The target is the host attachment protein from Xanthomonadales, and the sequence shown may be a single domain of it.

Target sequence: MSNTWILVADAGRARLLELADSGRKLSEVACYTNPDARLPGKESTTDRPPTVNESMGGTRHAIEPHTSLREKTMERFAHLLNTALERGREEHRYESLVLVAPSRFLGALHGCMDKPLRDRVVEEVHHDYTALSVAELRERLPTKLFL

Starting minibinder sequence: SVRILRYKVEMSGDKSEHRQAFKVKVKKDGGVIMERIKEPGQKELDDEAEEAFSEAMDVVFDYLYDNRDDKPAEYPVKIRITKDNEVEIEITEV

Co-folded model of the target and the binder:
Amino acid sequence: MSNTWILVADAGRARLLELADSGRKLSEVACYTNPDARLPGKESTTDRPPTVNESMGGTRHAIEPHTSLREKTMERFAHLLNTALERGREEHRYESLVLVAPSRFLGALHGCMDKPLRDRVVEEVHHDYTALSVAELRERLPTKLFL
Amino acid sequence: SVRILRYKVEMSGDKSEHRQAFKVKVKKDGGVIMERIKEPGQKELDDEAEEAFSEAMDVVFDYLYDNRDDKPAEYPVKIRITKDNEVEIEITEV
Repeated sequence: MSNTWILVADAGRARLLELADSGRKLSEVACYTNPDARLPGKESTTDRPPTVNESMGGTRHAIEPHTSLREKTMERFAHLLNTALERGREEHRYESLVLVAPSRFLGALHGCMDKPLRDRVVEEVHHDYTALSVAELRERLPTKLFL
Repeated sequence: SVRILRYKVEMSGDKSEHRQAFKVKVKKDGGVIMERIKEPGQKELDDEAEEAFSEAMDVVFDYLYDNRDDKPAEYPVKIRITKDNEVEIEITEV
């Protein structure tokens, strides 16, 4: 059986869809959240007081602001997703992998991806489609996937 | 304990009952992982039902994320779409 997995993701959320039945059946089989992307509260890269760089005698290089922390949380989320994709590959759940995400997050995914997994990737779509319905995804994704 | 969530959906297809099972893990860091459980011999859903279950997965995600505590937990989740176009979500707390 030749299944395709489609990962639709951004830095905050991911949806994993399975395209089966020769491209006729698209179903959502898993979804994931990045805990740092939905936290207006107790935990996140913003737990530290925002005055740290101001209270440390003016040194700026001791604190990498939101960009560095955002990169670390994005990389951690990408690693979680790659672990799930690798498990599926090892279990022979799919033969082909499609990645749908903004360019920066695709970079994070590739940074964690080893060669056996990378060799499964047959298409990349550089868009944040995480909010689309399954029907809308069928409309927006390359038609060759559904043949 | 068991929590039940219910809401109406708009479906125009055959009025058949649909059932799907999921395992939801809430991690210590607050992340949520939801995976559909495939059972042998399980009938495939039509596109409209798949859309309804995809939307139901979002409802479960938001509910557990908004109601999480600091403890990791796993929840069996059963979702059915009734013949009266009602989604019923059953979340079992261990």

All structures and changes in binding described here are computed predictions, not measurements.

## Mutant 1: I33->L

The substitution I33->L, in strand 3 of the binder, is predicted to be damaging relative to the starting design, which serves as the first reference. I33 rests against target Y32, whereas the leucine mutant cannot be placed on the target with confidence. The two side chains are equal in size, so shape is the likely issue: isoleucine branches at the beta carbon, which suits a strand and may also fit the tyrosine better. I33 is retained.

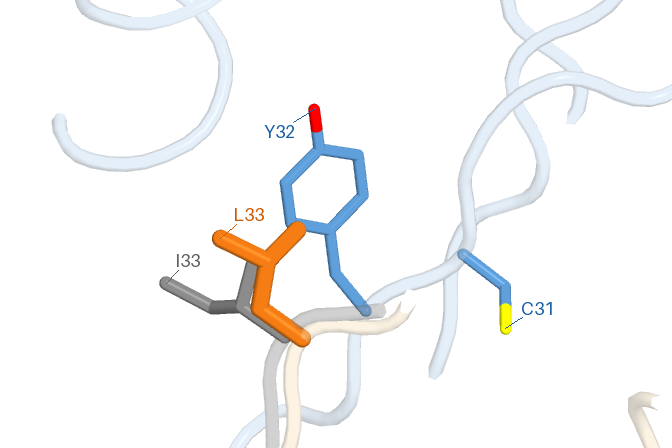
I33->L is shown with the old side chain in gray, the new one in orange, and target C31 and Y32 in blue. Throughout, dashed lines are the polar contacts of just the one model drawn; the description keeps to bonds found in a majority of the models.

## Mutant 2: D58->N

In helix 1 of the binder, D58->N is computed to be favorable. The aspartate forms a salt bridge with target R13, while the neutral asparagine only grazes that residue. Elsewhere, binder E44 no longer lies close to the like charge of target D21.

A lost salt bridge does not by itself explain a gain. One possibility is that a negative charge is poorly suited to this part of the helix, which also faces the acidic target E28. The N58 mutant becomes the reference.

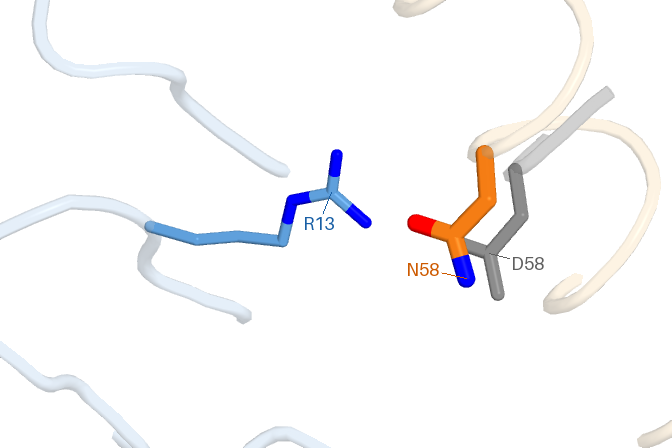
D58->N is shown beside target R13.

## Mutant 3: N58->H

At the same position, N58->H is predicted to be highly advantageous. Where asparagine hardly reaches the target, histidine hydrogen-bonds to target R15 and E28 and lies against both, as well as against C31. Nearby contacts also shift: binder M34 takes over from M57 in packing against target C31, binder Y65 meets target T33, and binder E51 gains a hydrogen bond to the backbone of target A135.

An imidazole ring can donate and accept hydrogen bonds at once while offering a flat face for packing. That probably suits a patch where a basic and an acidic side chain sit together. H58 is carried forward in the new reference.

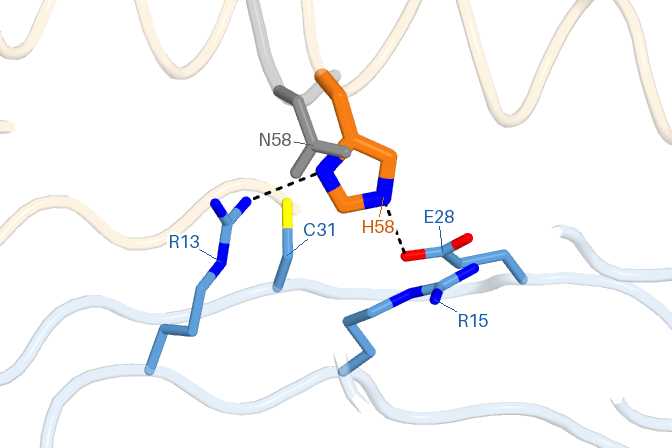
N58->H is shown among target R13, R15, E28 and C31.

## Mutant 4: G31->I

Adding a side chain to binder strand 3 through G31->I is computed to be unfavorable. The glycine only skims target T33 and P35, while the isoleucine reaches target L80. More packing appears around it, with binder K27, V32 and Y65 meeting target L80, T33 and P35, respectively.

However, binder V32 loses a hydrogen bond from its backbone to target T33, and binder D29 leaves target P35. The added bulk may push this end of the strand out of position, at a cost that the extra packing does not repay. The reference keeps G31.

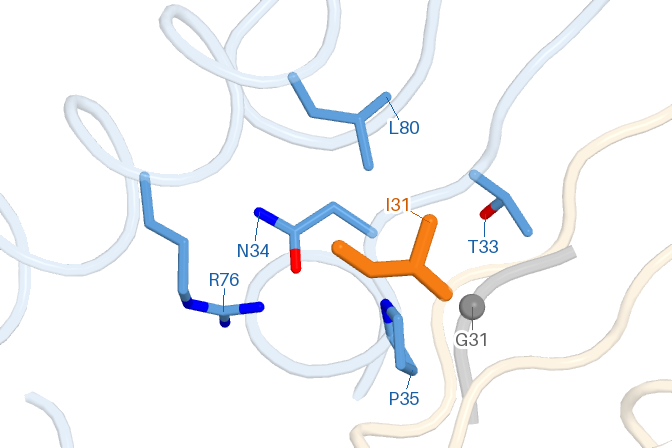
G31->I is shown with target T33, N34, P35, R76 and L80.

## Mutant 5: M34->A

M34->A, further along binder strand 3, is predicted to be severely damaging. Methionine engages target C31 through both a backbone hydrogen bond and side-chain packing. Alanine preserves only the hydrogen bond, and although binder M57 regains contact with target C31, this does not make up the loss. The long, flexible methionine probably fills space beside the paired strands that a methyl group leaves empty. M34 stays.

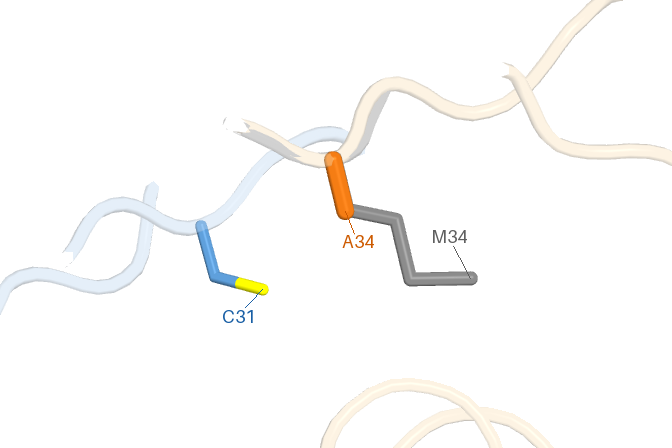
M34->A is shown next to target C31.

## Mutant 6: F61->I

The helix 1 substitution F61->I is computed to be favorable. Both side chains lie against target C31, Y32 and T33, so their immediate partners do not explain the difference. The gains appear elsewhere, as binder K27 packs against target L80, binder E50 against target K25, and binder M57 against target C31. A smaller hydrophobic residue may let the helix settle more closely onto the target strand while covering the same patch. This mutant, carrying H58 and I61, becomes the reference.

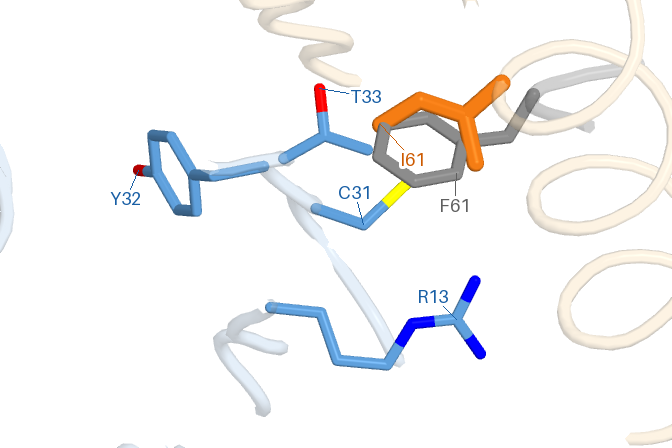
F61->I is shown with target R13, C31, Y32 and T33.

## Mutant 7: H58->Y

Enlarging the ring at binder position 58 with H58->Y is predicted to be damaging. Tyrosine still hydrogen-bonds to target R15 and E28 and still rests against R15, but it trades packing on E28 for packing on C31. Binder I61 also loses its contact with target Y32.

Having the same hydrogen-bond partners is apparently not enough. The longer tyrosine may disturb the seating of the helix, whereas histidine seems to reach residues that aspartate and asparagine miss without crowding the site. H58 remains in the reference.

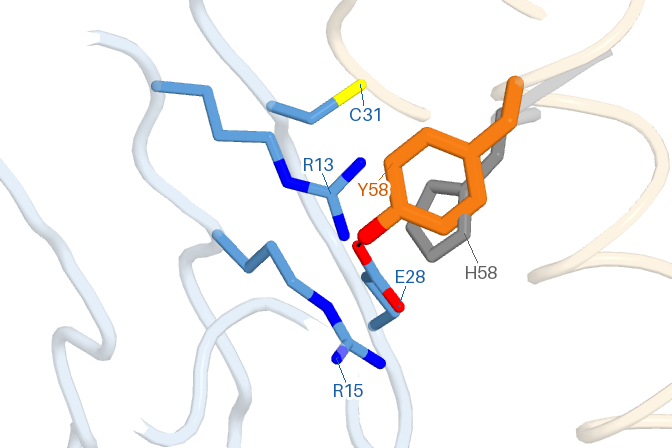
H58->Y is shown among target R13, R15, E28 and C31.

## Mutant 8: K71->E

The charge reversal K71->E, in a binder loop, is predicted to be tolerated, with essentially no change in binding. Neither lysine nor glutamate makes a lasting contact with the target, which probably explains why the sign of the charge matters so little. The substitution is not carried forward.

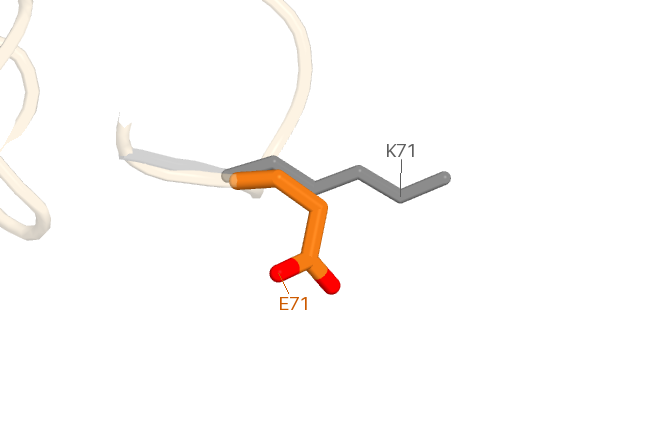
K71->E is shown with no target residue close enough to be drawn.

## Mutant 9: E44->L

In another binder loop, E44->L is computed to be neutral. The glutamate packs against target K25 but sits near the like charge of target D21. Leucine removes that repulsion, yet it only brushes target K25, and binder E50 also stops packing against this lysine. The electrostatic relief and the lost packing may roughly cancel. The reference is unchanged.

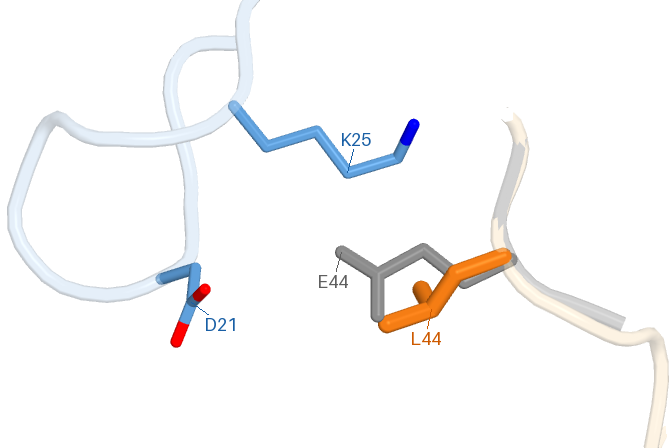
E44->L is shown near target D21 and K25.

## Mutant 10: E35->I

Predicted binding stays about the same with E35->I, in binder strand 3. The glutamate forms a salt bridge with target R87, while isoleucine makes only glancing contact with target V29 and A30. The salt bridge may be worth little, as is common where water competes for the charges, or isoleucine's preference for strands may offset its loss. E35 is kept.

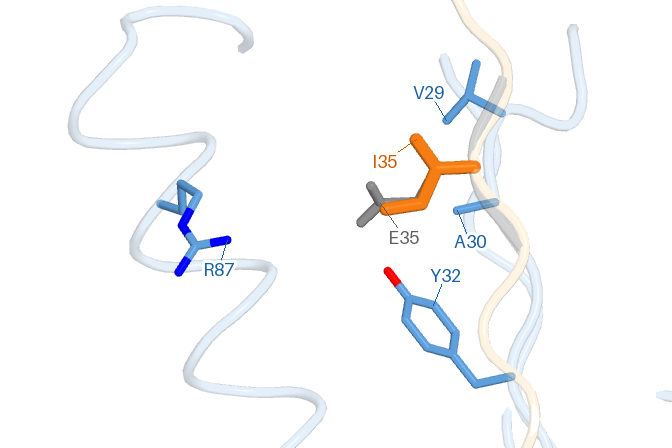
E35->I is shown with target V29, A30, Y32 and R87.

## Mutant 11: D62->P

D62->P places a proline in binder helix 1 and is predicted to be tolerated, without a clear gain or loss. D62 pairs with target R38 in the starting design, but it has no persistent partner in the current reference, and the proline finds none either. Binder M34 loses its packing on target C31, and binder E50 loses both its packing and its salt bridge with target K25.

These contacts do not account for the neutral result, especially as proline usually strains a helix. The reference retains D62.

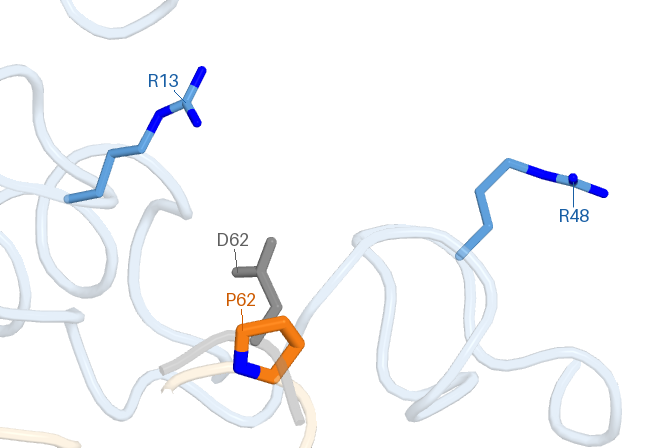
D62->P is shown with target R13 and R48.

## Mutant 12: E51->D

Shortening an acidic side chain in binder helix 1, E51->D, is computed to make little difference. Both residues hydrogen-bond to the backbone of target V134 and A135, while the packing moves from target S133 and V134 to A135. A carboxylate is a natural partner for backbone amides at the start of a helix, and either length appears able to reach them. E51 stays in place.

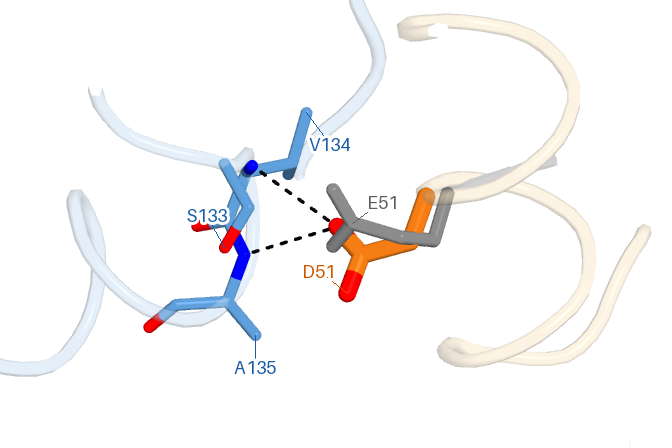
E51->D is shown beside target S133, V134 and A135.

## Mutant 13: V32->L

In binder strand 3, V32->L is predicted to be tolerated, leaving the mutant level with the reference. Valine and leucine make the same hydrogen bonds to target T33 through their main chain. Because these bonds do not involve the binder's side chain, a modest change in its shape plausibly has little effect. V32 is retained.

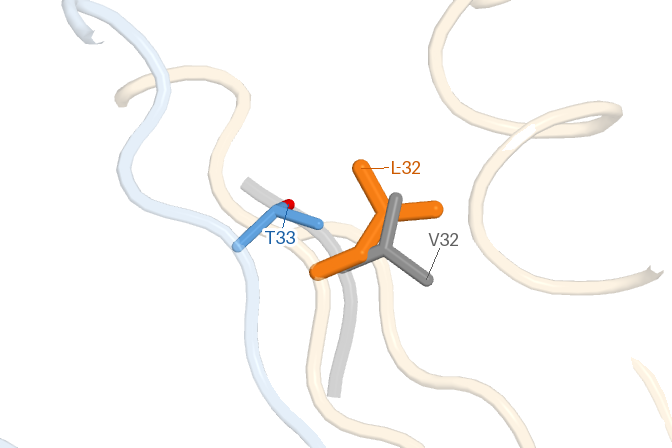
V32->L is shown next to target T33.

## Mutant 14: K25->E

K25->E reverses a charge in strand 2 of the binder and is computed to be neutral. Neither the old nor the new side chain holds a stable contact with the target, so the position appears to play little part in recognition. The binder keeps its lysine.

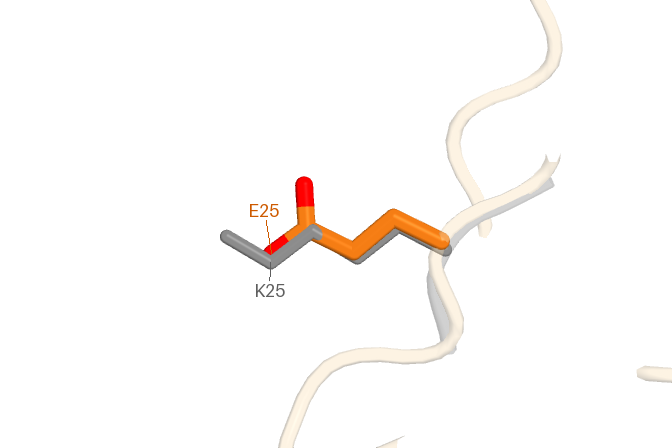
The binder substitution K25->E is shown with no target residue near enough to be drawn.

## Mutant 15: M34->Y

An aromatic ring in binder strand 3, introduced by M34->Y, is computed to be strongly unfavorable. Methionine pairs with the backbone of target C31 and packs against that residue, but the tyrosine mutant yields no reliable bound arrangement, so its contacts cannot be compared. Taken with the alanine mutant, this suggests a space that needs filling but cannot accommodate a broad, rigid ring. M34 is kept.

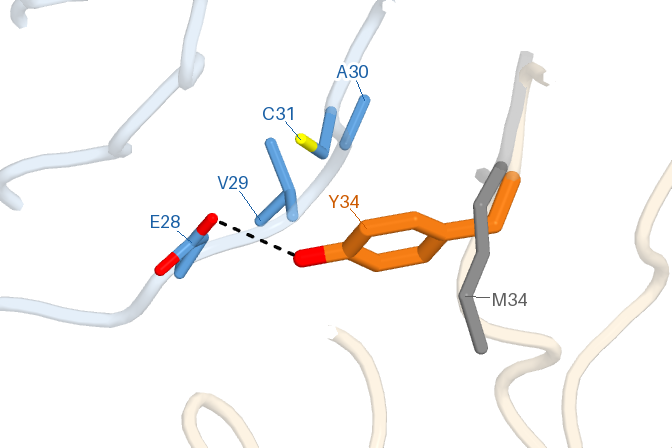
M34->Y is shown with target E28, V29, A30 and C31.

## What the target asks of a binder

The best design of the series is mutant 6, which differs from the start by D58->H and F61->I and is predicted to bind far better, with a confidently modelled interface.

Final sequence: SVRILRYKVEMSGDKSEHRQAFKVKVKKDGGVIMERIKEPGQKELDDEAEEAFSEAMHVVIDYLYDNRDDKPAEYPVKIRITKDNEVEIEITEV

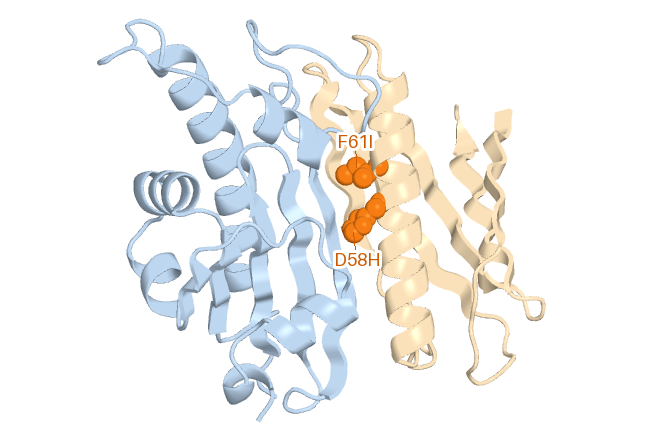
The whole final complex is shown with the target in pale blue, the binder in pale orange, and the side chains that differ from the start, H58 and I61, as orange spheres.

The predictions favor a binder that pairs a strand with the target strand running from V29 to T33 and lays a helix alongside it. Binder V32, M34 and R36 supply the backbone pairing. Along this strand, the preferred residues among those tried are glycine at 31, beta-branched isoleucine at 33 against target Y32, and flexible methionine at 34 against target C31. Position 32 accepts either valine or leucine.

On the helix, the largest predicted gain comes from histidine at 58, a compact polar ring that engages both target R15 and E28. Position 61 favors isoleucine over phenylalanine against target C31, Y32 and T33, and either acidic residue at 51 can meet the backbone of target V134 and A135.

The predictions argue against isoleucine at binder position 31, leucine at 33, and aspartate, asparagine or tyrosine in place of H58, and most strongly against alanine or tyrosine at 34. They are largely indifferent to the charge changes tried at binder positions 25, 35, 44, 62 and 71. What they reward is intact strand pairing, together with side chains of closely matched size and shape around target R15, E28, C31 and Y32.